The target was an acyl carrier protein from Actinomycetes. The site was a largely helical surface, with a hydrophobic patch bordered by acidic side chains and a loop arginine. The structures and binding effects described here were all predicted by computation, not measured.

Target sequence: MTTLTEDQLFDRVRAAWAEVLDVDDPGSLDPDQNFLEAGGSSLLLIMLWEDLHELTERSLRVADLFQHATIRAQARLLAGGGEEPRQQVTGASQRRALLGRARTAEVPRPS

Starting nanobody (VHH) sequence: EVQLVESGGGLVQPGGSLRLSCAASGFTFSSSSFGWFRQAPGQEREFVALITAKTGPSDYEDSAKGRFTISRDNAKNTVYLQMNSLKPEDTGVYFCAAFRRGEGARRRLFYWGQGTQVTVSS

Predicted starting complex, target first:
């Protein structure tokens, strides 16, 4: 059978955000607003993860929702599409490498 | 009534190990997801580890990966956190949390235990 499309996942993610954030109308949520700016917290993000992990066959990490922090980004992530350069098997390691590149260009010491 | 009772905390030297237990009662264990959180003095509770219902996927905060293992025993209604290679920054009160869907206006239900102290110090 077919998996959910990105548009179908968008609707599911938006509904899950509304439920977690206790918002009556999912349509009132800005799909490009960061979850924390929309009134979320790290606890609520874990509850969001509880709702979202069953929407995809891929392994979904709590950290992925920090990295893809908007409704639109999460829908793309769940669709399995998302730009792979930001979602490689070593995504956290890739981000550490990017932060560490300061050792070569600007900051005298790596952070 | 819902109860989550943590145990297994204590004082341990850096590099040591502890196994935390969370005994649950008063709700359907196998259909619930569980998490461990820790709270250092003056800080918010931080996510440590999560295990889904039906022995589904687990996840960990980055510093716990490779050192901590969350598990559940549905026959004993108990969730565990095996903590190895403990560091001073792991010090805090560790809380078990249970997550369930409610119905109607209470779509988010979670419960906290009382916490167990873990101190990692030489």
């Amino acid at each position: 059978m077919t998996t959910l499309t990105e548009d179908q996942l968008f609707d599911r993610v938006r509904a899950a955000w509304a439920e977690v954030l206790d918002v009556d109308d999912p349509g009132s949520l800005d799909p490009d607003q960061n979850f924390l700016e929309a009134g979320g917290s790290s606890l609520l993000l874990i509850m969001l993860w509880e709702d979202l992990h069953e929407l995809t066959e891929r392994s979904l990490r709590v950290a992925d929702l920090f990295q893809h922090a908007t409704i639109r980004a999460q829908a793309r992530l769940l669709a399995g599409g998302g730009e792979e350069p930001r979602q490689q098997v070593t995504g956290a390691s890739q981000r550490r490498a990017l932060l560490g590149r300061a050792r070569t260009a600007e900051v005298p010491r790596p952070s | 009534e819902v109860q989550l009772v943590e145990s297994g905390g204590g004082l341990v030297q850096p590099g040591g190990s502890l196994r935390l237990s969370c005994a649950a009662s008063g709700f359907t264990f196998s259909s619930s997801s569980f998490g461990w959180f820790r709270q250092a003095p003056g800080q918010e509770r931080e996510f440590v580890a999560l295990i889904t219902a039906k022995t589904g996927p687990s996840d960990y905060e980055d510093s716990a990966k490779g050192r901590f293992t969350i598990s559940r025993d549905n026959a004993k209604n108990t969730v565990y956190l095996q903590m190895n290679s403990l560091k001073p920054e792991d010090t805090g009160v560790y809380f078990c949390a249970a997550f369930r869907r409610g119905e109607g206006a209470r779509r988010r239900l979670f419960y906290w235990g009382q916490g167990t102290q873990v101190t990692v110090s030489s």

Residues were numbered sequentially along each chain, not by an antibody scheme. In the starting model, the binder's framework residues Phe37, Phe47 and Trp112, together with Phe99 and Phe110 of CDR3, covered the target's Leu43, Ile46, Met47 and Val62. CDR2 lay against target Trp49 and Arg61, and CDR1 reached target Glu50. Each variant was made from the best design so far, initially the starting nanobody.

The first variant, F99E with R108Y in CDR3, ranked lower than the start. Phe99 had rested on target Ile46, while Arg108 had touched target Val20 and Met47 and hydrogen-bonded to the Val20 backbone. The variant could not be placed reliably on the target. A carboxylate beside a hydrophobic patch was a plausible cost, though neither substitution was tested alone.

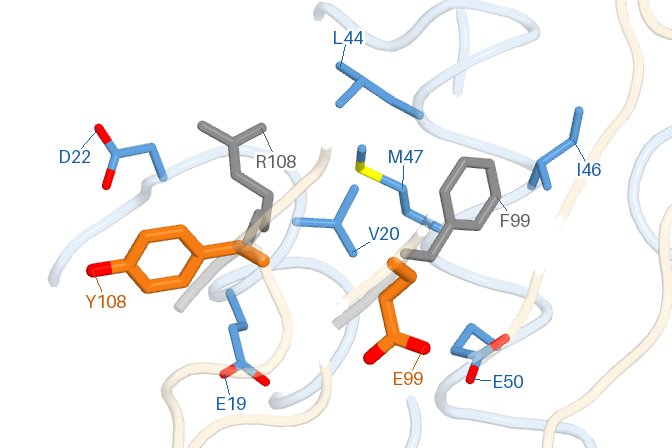
F99E and R108Y are laid onto the earlier pose, with old side chains in gray, new ones in orange and target residues, including Val20, Ile46 and Met47, in blue. In every panel, a dashed line is a polar contact in that particular model; the description keeps to bonds found in a majority of the models.

D59M in CDR2 with R108G scored below the start. Asp59 had formed a salt bridge with target Arg61 and a hydrogen bond to the backbone of target Val62. Methionine offered no charge for that pairing, and glycine removed the side chain at 108, but the new contacts were too uncertain to interpret.

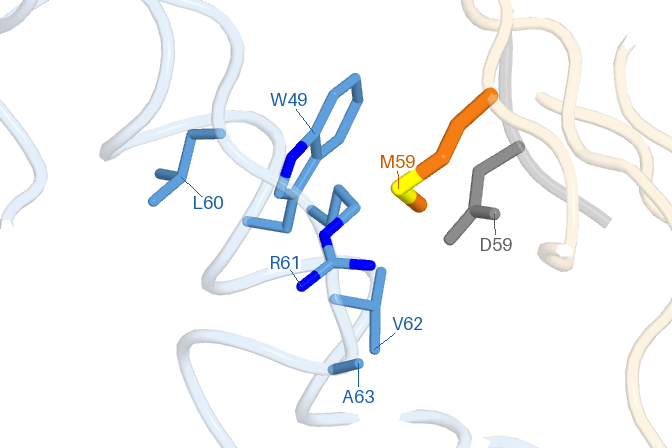
D59M is shown with target Trp49, Arg61 and Val62.

Predicted binding was weaker with S33M in CDR1 and L50R in CDR2. Ser33 had hydrogen-bonded to target Glu50, and Leu50 had leaned on target Trp49. No dependable arrangement emerged, so the lost hydroxyl and the added bulk and charge were only possible causes.

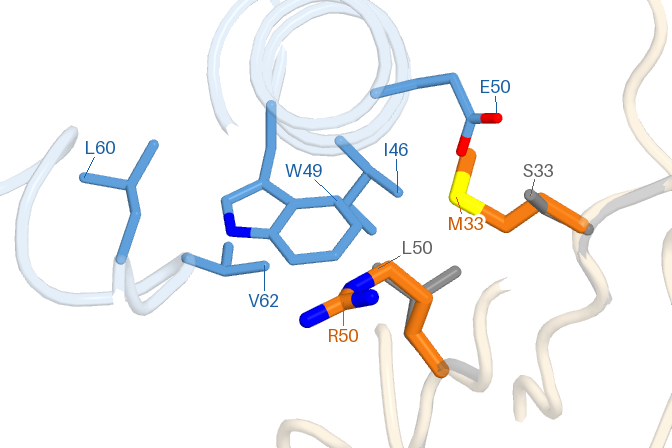
S33M and L50R are laid onto the earlier pose beside target Trp49 and Glu50.

S33Y with L50S ranked lower than the start, and its position on the target was unresolved. Tyrosine may have been too large to reproduce serine's bond to target Glu50, while serine at 50 offered target Trp49 little nonpolar surface.

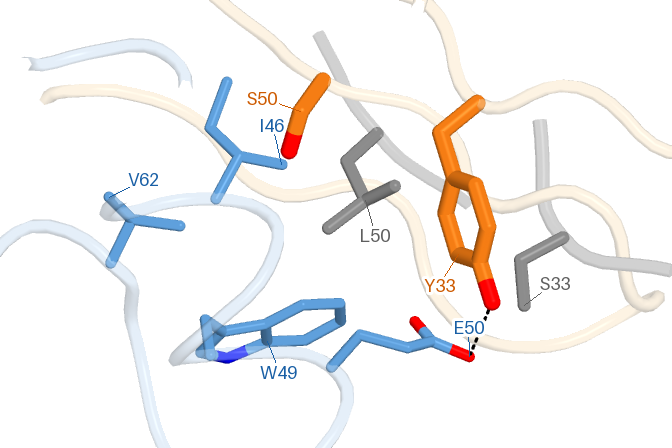
S33Y and L50S appear with target Ile46, Trp49 and Glu50.

The variant carrying D59W and F99V scored below the start. It gave up the acid facing target Arg61 and shortened the side chain that had reached target Ile46. Either could have mattered, and the model was too uncertain to show what replaced those contacts.

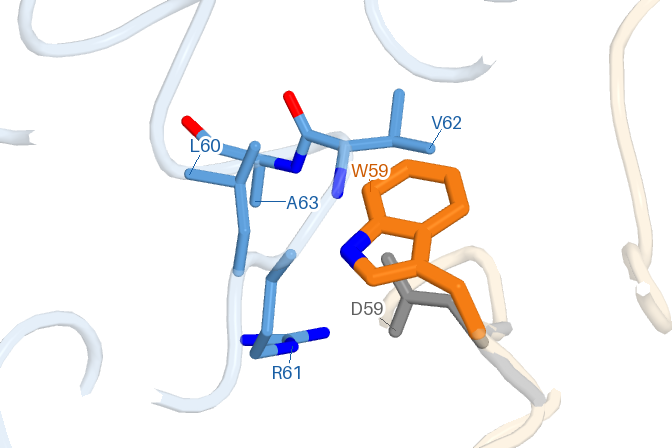
D59W is laid onto the earlier pose near target Arg61 and Val62.

Combining D59L with R101E in CDR3 weakened predicted binding. Both original residues had made salt bridges, Asp59 with target Arg61 and Arg101 with target Asp51. Glutamate at 101 might have repelled that aspartate, although there was no trustworthy structure to confirm this.

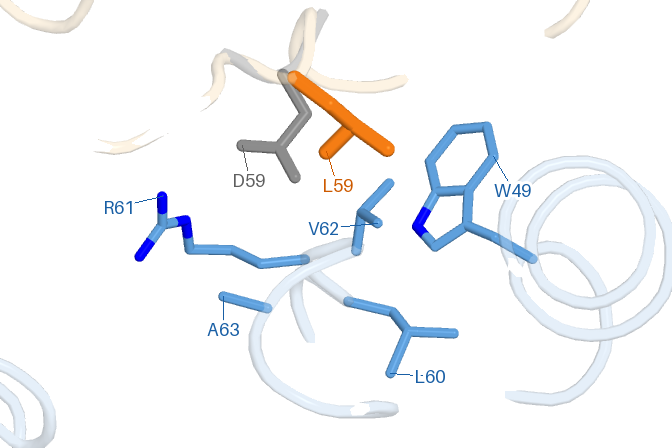
D59L is laid onto the earlier pose with target Trp49, Arg61 and Val62.

S33R with D59N ranked lower than the start. Asparagine kept roughly the shape of aspartate but lacked its charge for target Arg61. Arginine could in principle have paired with target Glu50, yet needed far more room than serine. How this variant sat remained unclear.

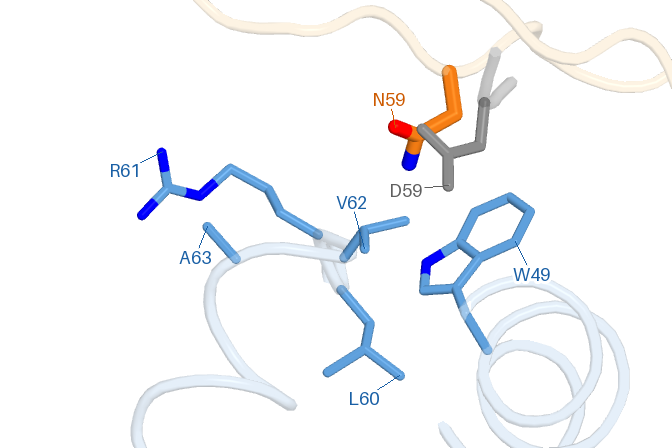
D59N is shown beside target Arg61 and Val62.

L50K and P57W, both in CDR2, together scored below the start and left the binding geometry in doubt. Lysine put a charge where leucine had met target Trp49. Pro57 had made no consistent contact, but exchanging it for tryptophan may have altered the loop's shape.

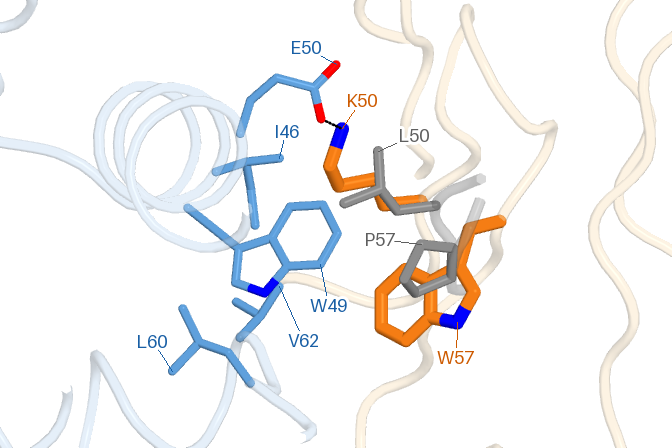
L50K and P57W appear with target Ile46, Trp49 and Glu50.

S58A in CDR2 with R108S ranked about level with the start and was not kept. Position 58 had no regular target partner before or after. Ser108 still touched target Met47 but lost arginine's contacts with target Val20. The binder shifted and brought its Pro57 against target Trp49, which may have offset that loss.

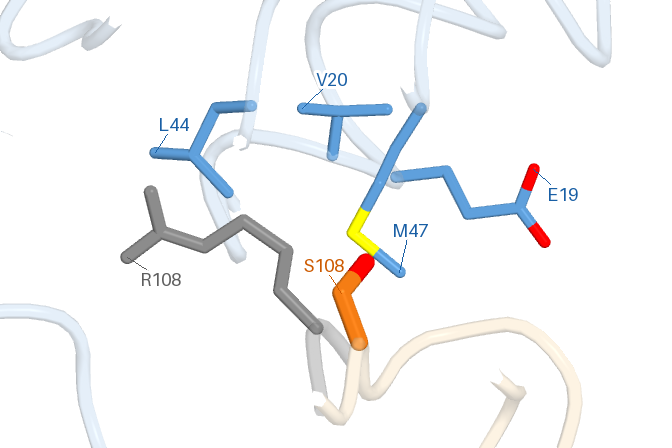
R108S is shown near target Val20 and Met47, with the old binder laid onto the new pose.

With R108M and F110I in CDR3, predicted binding was weaker. Phe110 had covered target Leu43 and Met47, and isoleucine offered a smaller, branched surface, while methionine lacked arginine's hydrogen-bonding group. The variant had no reliable placement to show which loss mattered.

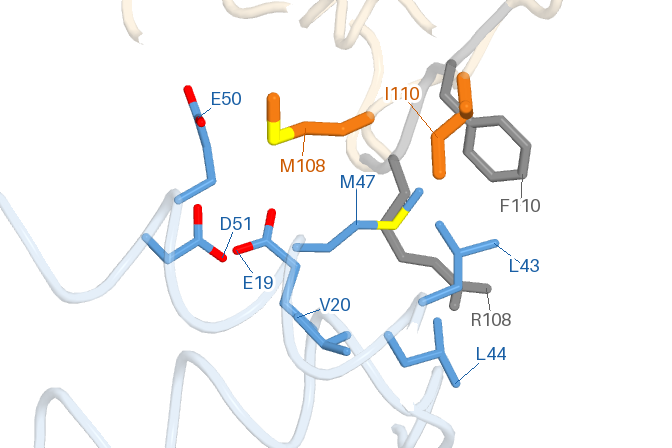
R108M and F110I are laid onto the earlier pose beside target Val20, Leu43 and Met47.

L50T with D59K scored below the start. Its contacts could not be assigned, but lysine would have faced a like charge in target Arg61, and threonine would probably have covered less of target Trp49 than leucine had.

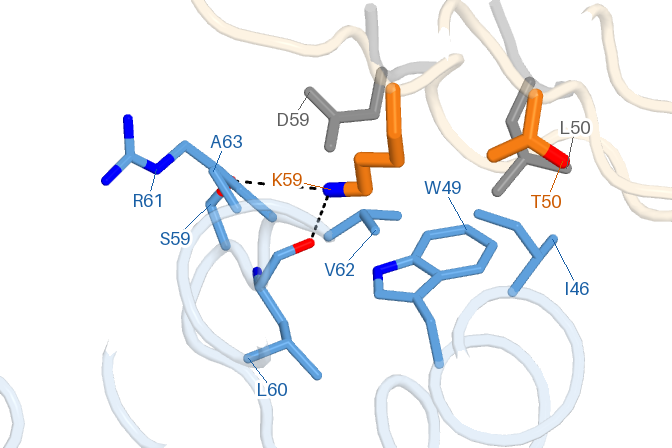
L50T and D59K are shown with target Trp49, Arg61 and Val62.

L50V with D59W ranked about the same as the start, which remained the best design so far. Valine kept a hydrophobic side chain at the position facing target Trp49, while tryptophan removed the charge facing target Arg61. The modelled complex was unreliable and could not explain the tie, which nonetheless cautioned against treating Asp59 as indispensable.

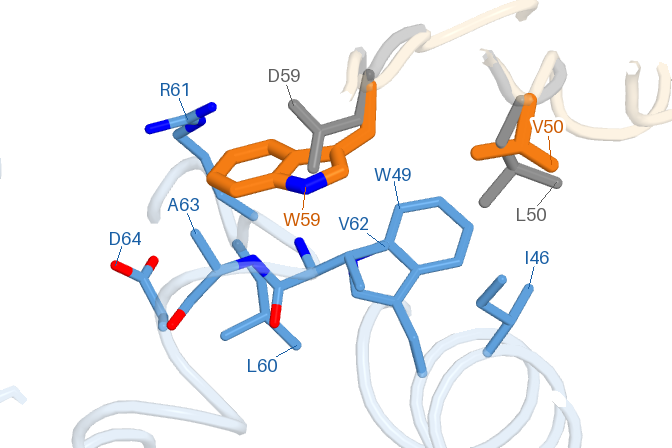
L50V and D59W are laid onto the earlier pose near target Trp49, Arg61 and Val62.

Pairing D59S with R101F gave weaker predicted binding than the start. Neither new side chain was charged, so the salt bridges these positions had made with target Arg61 and Asp51 could not form. That was a plausible cause, but the model did not settle on a clear placement.

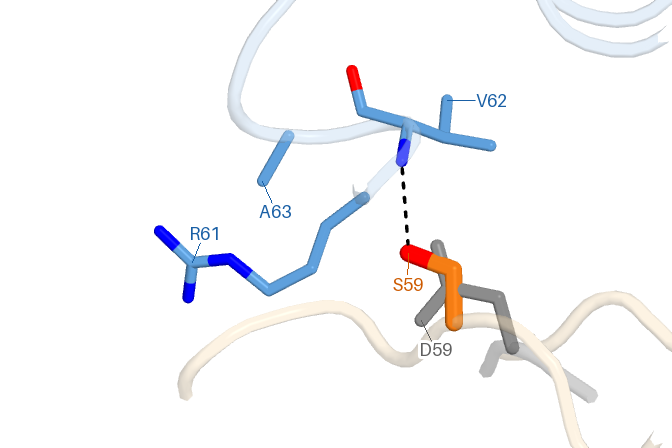
D59S is shown with target Arg61, Val62 and Ala63.

L50I with R107P in CDR3 scored far above the start, and both substitutions were carried forward. Ile50 lay against target Trp49 as leucine had, Pro107 gave up arginine's contact with target Glu19, and the binder shifted. Those contacts did not account for so large a gain. Isoleucine's branching may have fitted the tryptophan better, or proline may have stiffened CDR3.

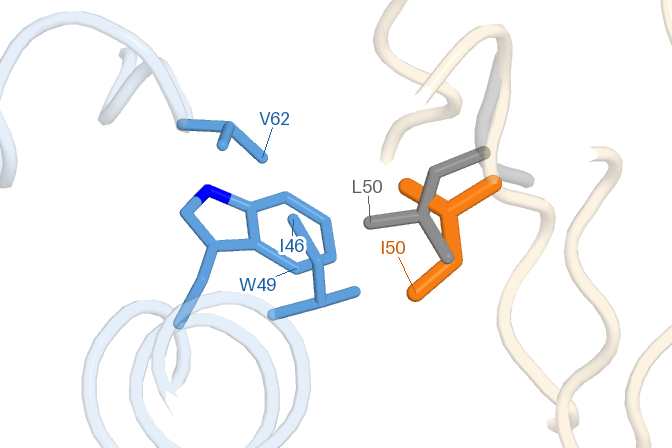
L50I appears with target Ile46, Trp49 and Val62.

I50L with R108K ranked lower than the best design so far. Leu50 touched target Ile46 as well as Trp49. Lys108 kept arginine's hydrogen bond to the target Val20 backbone, and added a salt bridge with target Asp22 and a contact with target Met47. These additions left the drop unexplained.

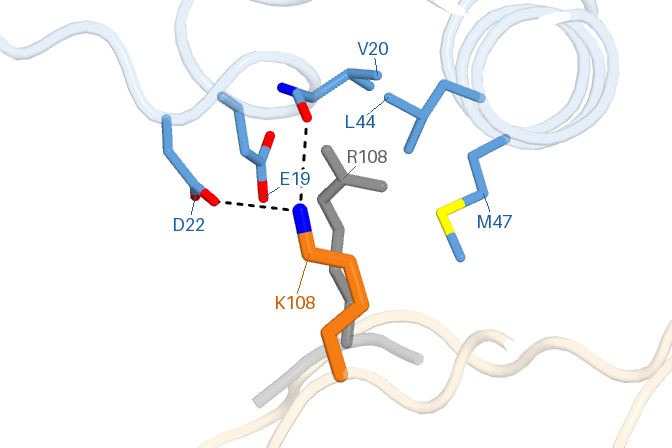
R108K is shown near target Val20, Asp22 and Met47, with the old binder laid onto the new pose.

K54P in CDR2 with R108I scored below the best design so far. Proline lost the salt bridge from binder Lys54 to target Glu54. Ile108 rested on target Met47 instead of bonding to the target Val20 backbone, and the binder moved. Either polar loss could have been responsible.

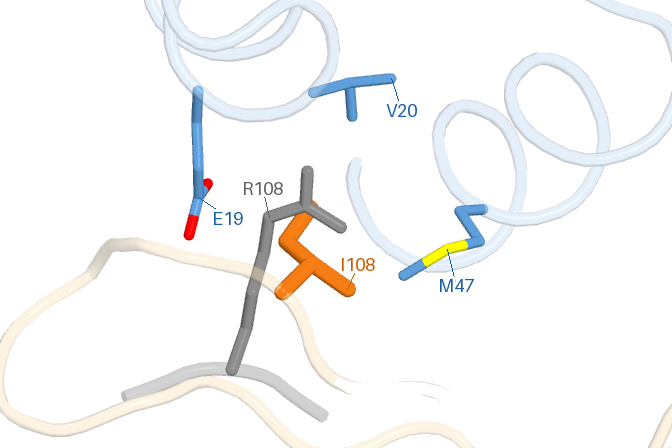
R108I appears with target Glu19, Val20 and Met47.

F99L and L109K, both in CDR3, strengthened predicted binding and were kept. Phe99 had touched target Ile46 and Met47, whereas Leu99 met target Met47 and Glu50. Position 109, previously without a regular partner, now just grazed target Met47. Binder Ser33, Thr52 and Phe110 gained packing against target Glu50, His53 and Ile46, respectively. The smaller leucine may have let the surfaces settle closer, or lysine may have suited the acidic surroundings.

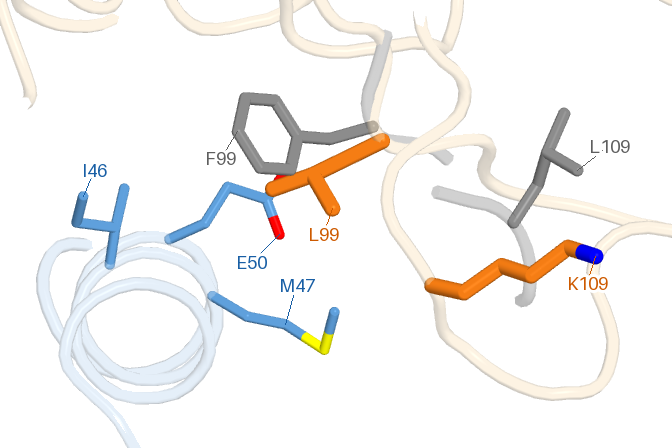
F99L and L109K are shown with target Ile46, Met47 and Glu50.

P57K with P107R ranked higher than the best design so far, and both were retained. Pro57 had touched target Trp49 and His53, while Lys57 kept only the histidine contact. The restored Arg107 lay against target Asp22, where proline had lacked a partner. The binder shifted, its Ser33 lost packing against target Glu50, and its Arg101 exchanged salt bridges with target Glu50 and Asp51 for one with Glu19. The added positive charge may have complemented the acidic surface.

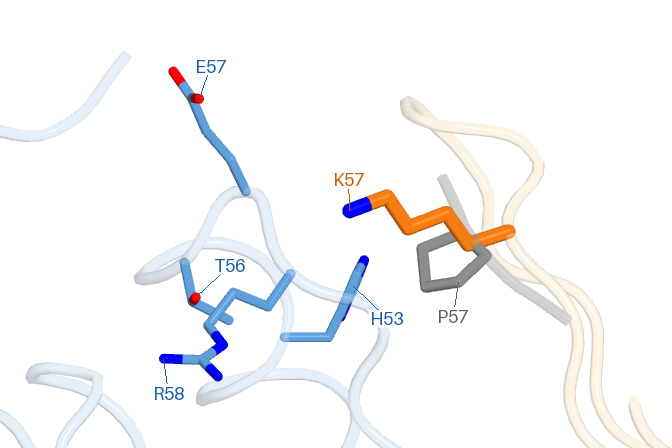
P57K is shown near target His53, Thr56, Glu57 and Arg58, with the old binder laid onto the new pose.

That variant was the best overall, scoring far above the start with a confidently predicted interface. It differed from the start by L50I, P57K, F99L and L109K, none of which was tested alone.

Final nanobody sequence: EVQLVESGGGLVQPGGSLRLSCAASGFTFSSSSFGWFRQAPGQEREFVAIITAKTGKSDYEDSAKGRFTISRDNAKNTVYLQMNSLKPEDTGVYFCAALRRGEGARRRKFYWGQGTQVTVSS

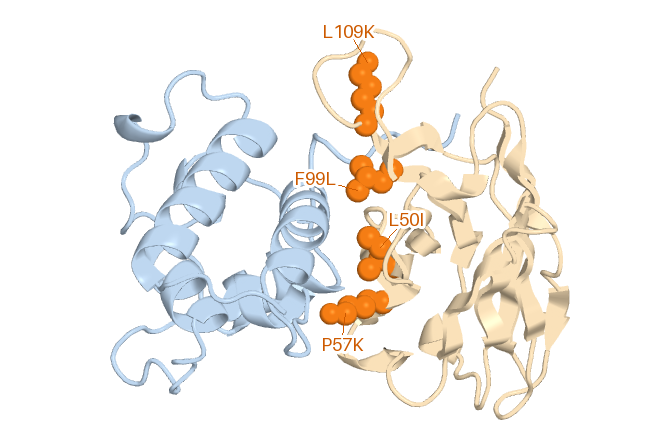
The final complex is shown with the target in pale blue, the binder in pale orange and side chains that differ from the start as orange spheres.

The predictions favored a hydrophobic centre with complementary charges around it. Aromatic binder residues at 37, 47, 110 and 112 covered target Leu43, Ile46 and Val62, although the first two and the last were never varied. The preferred design had isoleucine at 50 against target Trp49, leucine at 99 against target Met47, and a small hydroxyl at 33 for target Glu50. At the rim, binder Asp59 and Asp62 paired with target Arg61, while arginines at 101, 107 and 108 met target Glu19, Asp22, Glu50 and Asp51.

Judging from paired substitutions, the predictions argued against bulky residues at binder position 33, polar or charged ones at 50, and acids at 99 or 101. Replacing Asp59 or Arg108 usually accompanied weaker predicted binding and at best produced a tie.